# Mutational analysis of a nanobody designed against an ABM domain-containing protein

Target, an ABM domain-containing protein from Alphaproteobacteria: MITEIAQIEVKPGSEKDFEAAVAKARPLFLRAKGAKGVELHKSIEKPQRYRLMVKWETLENHTVDFRGSEDFTAWRALVGPYFASPPEVEHTETVVTSAE

Starting nanobody (numbered sequentially, not by an antibody scheme): EVQLVESGGGVVQPGGSLRLSCAASGFDFRNYIMHWVRQAPGKGPEWVSSIDDLYETILYADSVKGRFTISRDNSKNTLYLQMNSLRPEDTALYYCARTGAVSLSGGGVRFNLAYSSQGTLVTVSS

Backbone model:
């Protein structure tokens, strides 16, 4: 289980439209092979900055399976118009948690 | 207004090369996936290639792999198609396109490509 973190900067004034586009795109992640959850976090300090958080069973579920699908093209088409700059993407694993 | 204007077509012998250009205006070019589509006489549209430099993705139809190279210059809002080793079956009207509306109904994905009305003609003949 890994977490994709995509940091996204959006164009000024496009925040609501971007959030609506991500909400419309939720089915693309929910049906993706190995996807276990998706959330969009808005930065409190920097209102144009977001982090898309996606849990994947494996790294390849994101980097190969999703990235090579028509669903990725649809995601890109829905949200890409709002980007102020290219998203910065990394993958993390939980190494310390407060849950059992 | 969204505008796409193709140029660079012409008549070339088999084995020859051409470079097509597509000038784009009226939208934030770098934020869109761009495509080349061709239509041969008497046939429907055939997708040729796509480029998305935000995600570093380039795709080609099997019929053109290894012979055609798509590229773009975001500072000039211009899309390119380098066509090498041309064959008579590459004869077509070539259009550049932008990804259009997206539909997720019915559990699938449907999206349109927005074309210009003009295109640029490529004729490969001896």

All structures and outcomes described here were predicted computationally, and none was measured.

## Contacts around target Arg76 and the nearby loops

In trial 1, R30M+Y32I ranked lower than the starting design, which remained the incumbent. Binder Arg30 had hydrogen-bonded to the backbone of target Ala84, and binder Tyr32 had rested against target Pro81. The variant could not be placed reliably. Aromatic rings stack well on proline, so losing the tyrosine may have mattered, but the two mutations were not separated.

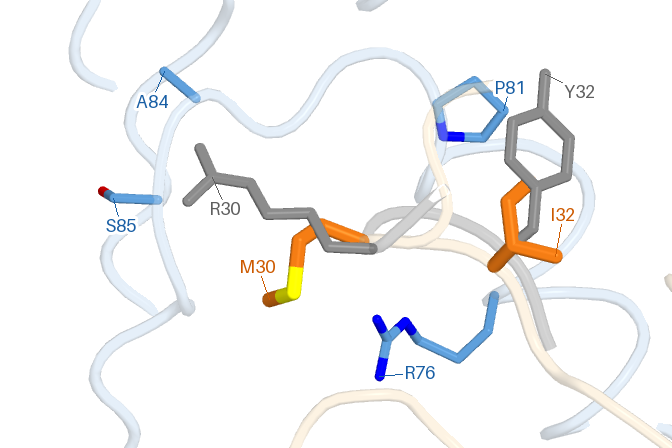
Y32I and R30M near target Arg76, Pro81 and Ala84, with old side chains in gray, new ones in orange and target residues in blue. The close-ups each come from a single predicted structure, whose polar contacts are dashed; the description keeps to bonds found in a majority of the models.

Trial 2, L54I+F111I, ranked higher and became the incumbent. Binder Ile54 kept the leucine's contacts with target Arg76, Phe83 and Pro86. Binder Ile111 touched target Thr73, as the phenylalanine had, and also reached Ala74. A compact branched side chain may have fitted this helical surface better than a ring, although either mutation could have supplied the gain.

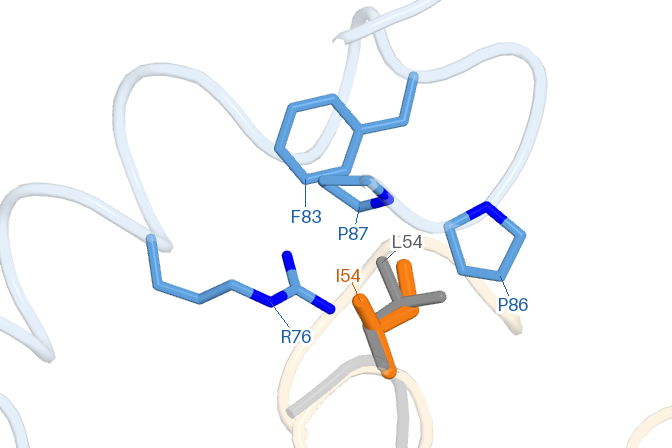
L54I beside target Arg76, Phe83, Pro86 and Pro87.

In trial 3, T57S was computed to be strongly unfavorable and was discarded. Binder Thr57 had made no persistent contact with the target, and the serine variant had no dependable binding geometry. The contacts did not explain the result.

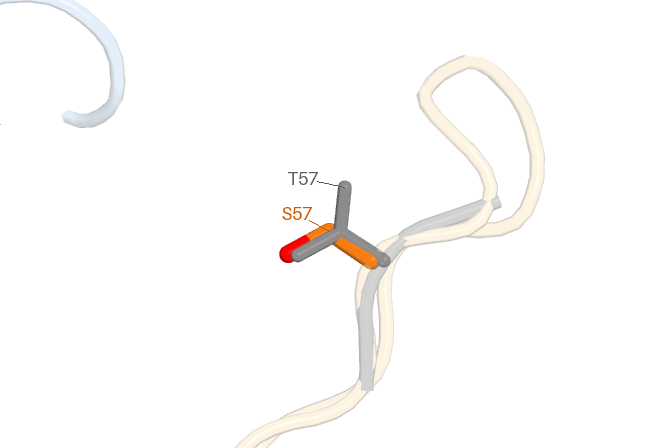
T57S overlaid on the earlier design's pose, with no target residue close enough to draw.

With I54T+L104N in trial 4, predicted affinity fell sharply, and the incumbent stood. Binder Ile54 had lain against target Arg76, Phe83 and Pro86, and binder Leu104 against target Lys24 and Leu28. No credible complex emerged. Both mutations put polar groups where hydrocarbon had packed, plausibly incurring a cost for shedding water.

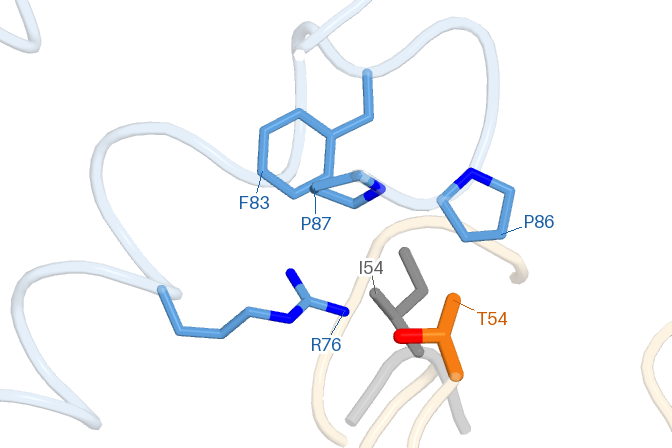
I54T superimposed on the earlier pose, near target Arg76, Phe83 and Pro86.

Trial 5, Y32F+I33V, ranked far lower and was dropped. Binder Tyr32 had contacted target Pro81 and binder Ile33 had contacted target Arg76, whereas the variant's placement was uncertain. Only a hydroxyl and a methylene were removed, suggesting that at least one of these positions depended on a close fit.

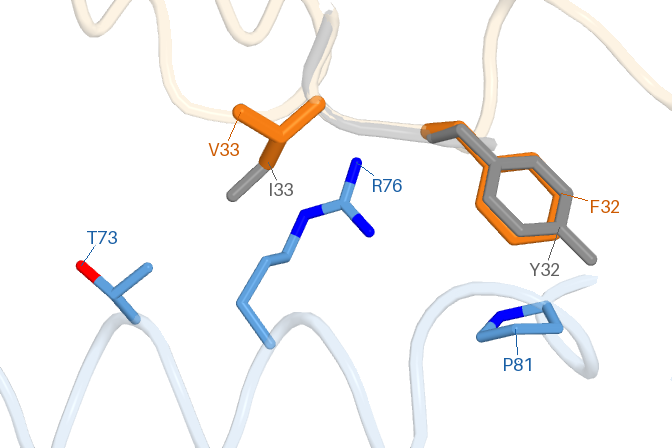
I33V and Y32F laid onto the earlier pose, with target Thr73, Arg76 and Pro81.

Trial 6 tested I33T alone, which also ranked far below the incumbent. The model no longer settled on a binding mode. Threonine keeps isoleucine's branching but is shorter and polar, so binder position 33 probably needed nonpolar bulk against target Arg76, whose long side chain offers a packing surface as well as a charge.

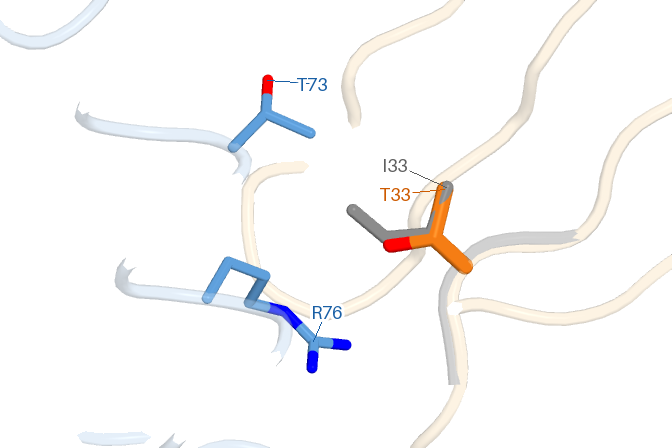
I33T on the earlier pose, beside target Thr73 and Arg76.

In trial 7, D28E+I33Q+L104W was computed to be highly unfavorable and was rejected. Binder Asp28 had formed a salt bridge with target Lys11, while binder Ile33 had met target Arg76 and binder Leu104 had met target Lys24 and Leu28. The new contacts could not be assigned. A longer acid, a polar amide or a bulky indole could each have disturbed the fit.

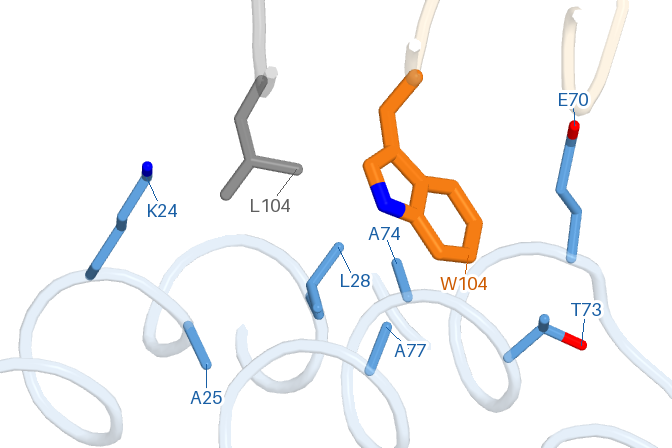
L104W overlaid on the earlier pose, with target residues including Lys24, Leu28 and Ala74.

Predicted affinity fell steeply with D28R in trial 8, so the aspartate was retained. The mutation replaced the binder's acidic partner for target Lys11 with a positive side chain, and no trustworthy pose was obtained. Loss of the salt bridge, perhaps compounded by charge repulsion, was a likely cause.

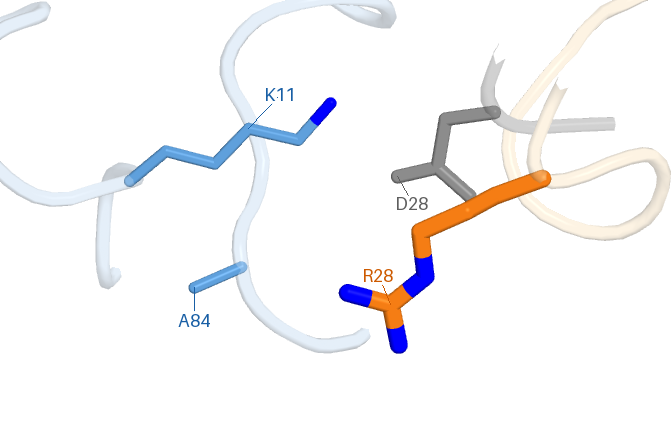
D28R near target Lys11 and Ala84.

## The binder loops along the target helices

In trial 9, G107D was computed to be favorable and was carried forward. The backbone of binder Gly107 had hydrogen-bonded to target Arg31. Asp107 only grazed that arginine, but the backbones of binder Ser105, Gly106 and Gly108 gained hydrogen bonds to it. No salt bridge appeared, so the benefit may have come from replacing a flexible glycine and reshaping the loop.

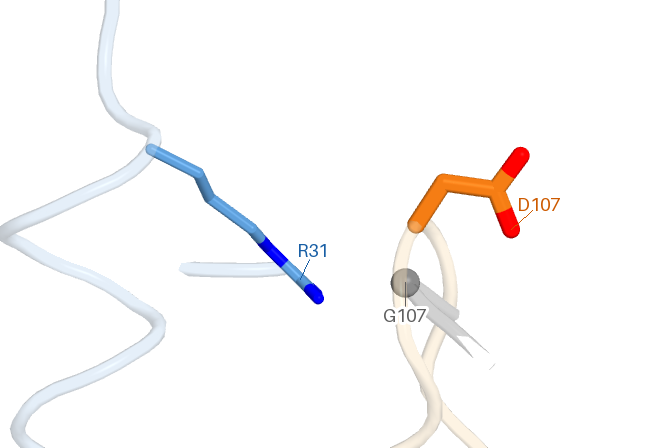
G107D beside target Arg31.

Trial 10, Y55V+V102A+L104I, ranked lower and was not kept. Binder Tyr55 had packed against target Phe72, Arg76 and Phe83, whereas Val55 made no lasting contact. Binder Ala102 still touched target Ala74 but lacked the valine's contacts with Ala77 and Leu78 and its backbone hydrogen bond to Lys24. Binder Ile104 kept target Leu28 and exchanged Lys24 for Leu78.

Elsewhere, binder Asn31 lost hydrogen bonds to target Arg76 and Pro81, and binder Asp52 lost its salt bridge to Arg76. Binder Arg30 gained a hydrogen bond to the backbone of target Ala84, and binder Asn31 and Ile33 gained packing against target Phe83 and Phe72, respectively. These additions apparently did not offset the losses.

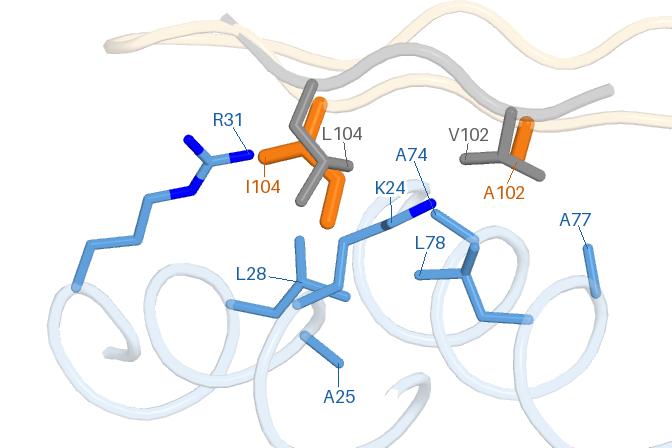
L104I and V102A among target Lys24, Leu28, Ala74, Ala77 and Leu78.

In trial 11, D28F+N31S+Y55F ranked far below the incumbent, which was retained. Binder Asp28 had paired with target Lys11, and binder Tyr55 had contacted target Phe72, Arg76 and Phe83. Binder Asn31 had hydrogen-bonded to target Arg76 and to the backbone of Gly80, Pro81 and Phe83. The variant's orientation was unresolved, and the missing charge, the shorter polar side chain or the missing hydroxyl could each have contributed.

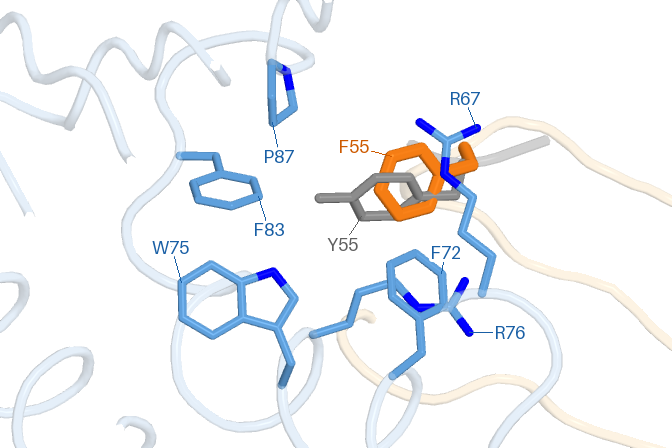
Y55F near target Arg67, Phe72, Arg76 and Phe83.

Trial 12 introduced V102T, which caused a large fall in predicted affinity and was set aside. Binder Val102 had sat against target Ala74, Ala77 and Leu78, with its backbone hydrogen-bonded to target Lys24. The variant gave no well-defined complex. Because threonine is close to valine in shape, the result suggested that this nonpolar patch accommodated a hydroxyl poorly.

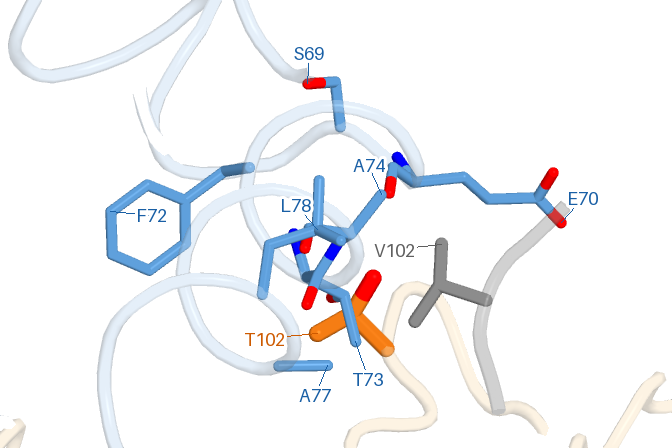
V102T superimposed on the earlier pose, with target residues including Ala74, Ala77 and Leu78.

I33T+Y55V+V102A, in trial 13, was computed to be strongly unfavorable and left the incumbent unchanged. The original binder residues had together covered target Phe72, Ala74, Arg76, Ala77, Leu78 and Phe83, and the variant could not be positioned with confidence. Every replacement was smaller and had already appeared in a lower-ranking design, consistent with a loss of packing.

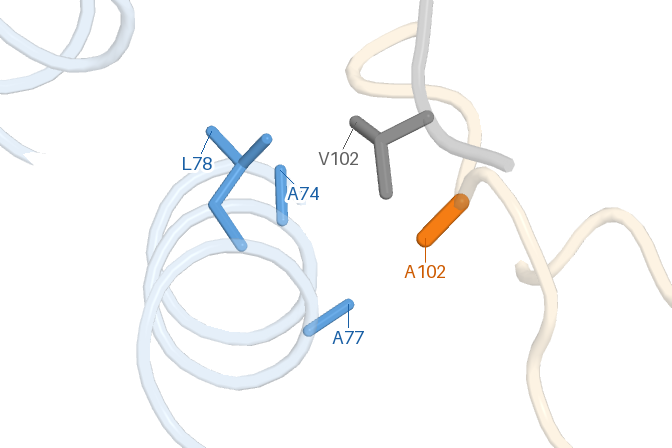
V102A laid onto the earlier pose, facing target Ala74, Ala77 and Leu78.

With E56D+T57S+L104I in trial 14, predicted affinity rose, and all three mutations entered the incumbent. Binder positions 56 and 57 had no stable target contact before or after, and binder Ile104 met target Lys24 and Leu28 as the leucine had. These contacts left the gain unexplained. T57S alone had ranked far lower in trial 3, so its effect appeared to depend on the surrounding sequence.

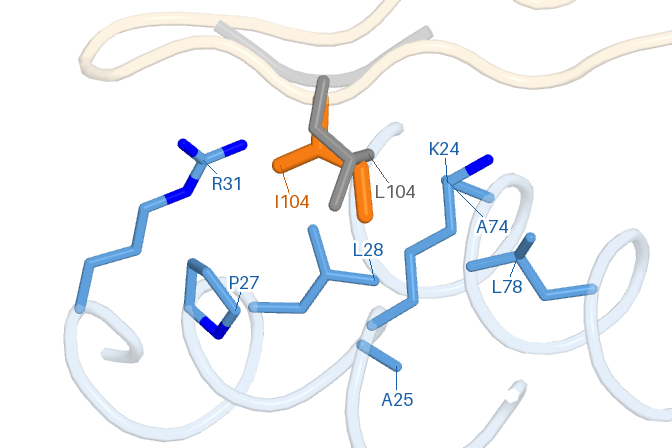
L104I near target Lys24, Leu28, Arg31 and Leu78.

Trial 15, Y55N, ranked much lower and was rejected. In the incumbent, binder Tyr55 now lay against target Arg67, Phe72 and Arg76. Asn55 made a backbone hydrogen bond to Arg67 but packed only against Phe72, and binder Asn31 lost its hydrogen bond to the backbone of target Pro81. A small amide apparently could not replace the broad surface of the tyrosine ring.

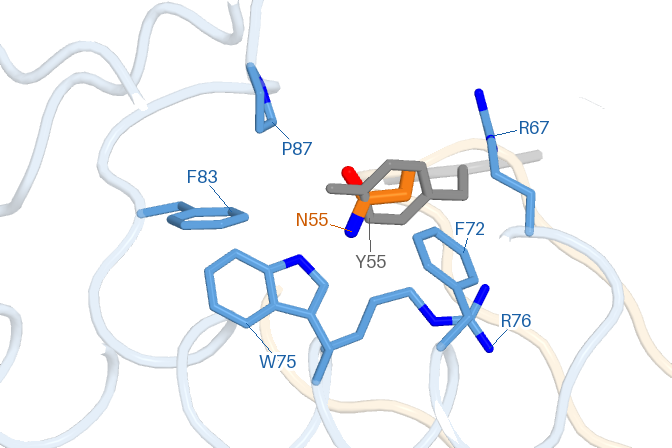
Y55N beside target Arg67, Phe72, Trp75 and Arg76.

In trial 16, D28P+Y55P lowered predicted affinity sharply and was discarded. The mutations removed the binder carboxylate that had paired with target Lys11 and the ring that had met target Arg67, Phe72 and Arg76. No reliable arrangement of the chains was found. Proline also restricts the backbone and may have distorted either loop.

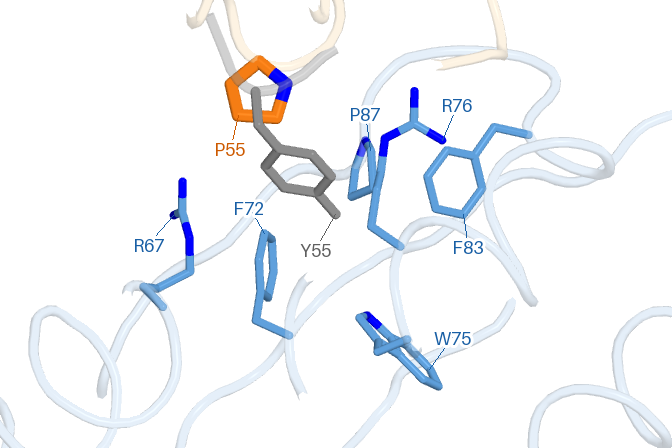
Y55P overlaid on the earlier pose, near target Arg67, Phe72 and Arg76.

## The interface as a whole

The best design came from trial 14 and carried L54I+E56D+T57S+L104I+G107D+F111I. It ranked far higher than the starting nanobody, although its interface was predicted with only moderate confidence.

Final nanobody: EVQLVESGGGVVQPGGSLRLSCAASGFDFRNYIMHWVRQAPGKGPEWVSSIDDIYDSILYADSVKGRFTISRDNSKNTLYLQMNSLRPEDTALYYCARTGAVSISGDGVRINLAYSSQGTLVTVSS

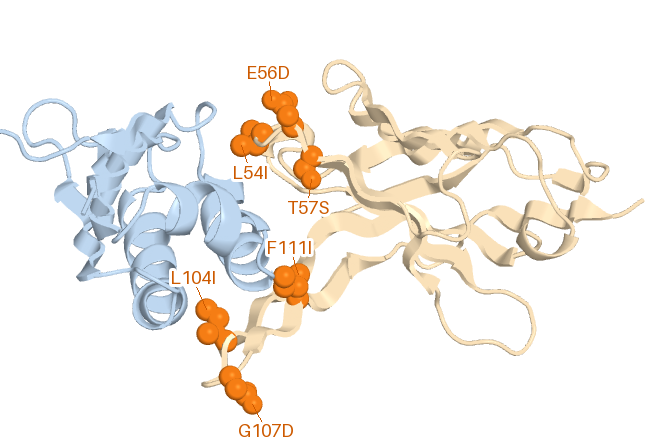
The final complex, with the target in pale blue, the binder in pale orange and side chains that differ from the start as orange spheres.

The predictions favored a binder that surrounded target Arg76 with nonpolar Ile33 and Ile54, aromatic Tyr55 and acidic Asp52. Nearby, they favored binder Asp28 opposite target Lys11, binder Asn31 hydrogen-bonded to the target backbone around Pro81, and binder Tyr32 against that proline. Single mutations supported the preferences at positions 28, 33 and 55. Positions 31, 32 and 54 changed only in combination, and Asp52 was never varied.

Along the helices, the preferred binder side chains were aliphatic: Val102 on target Ala74, Ala77 and Leu78, isoleucine or leucine at 104 on target Lys24 and Leu28, and Ile111 on target Thr73 and Ala74. Aspartate was favored over glycine at binder position 107, with the neighboring backbone engaging target Arg31. The predictions argued against a positive charge at binder position 28, polar replacements at 33 or 102, and a small side chain in place of Tyr55.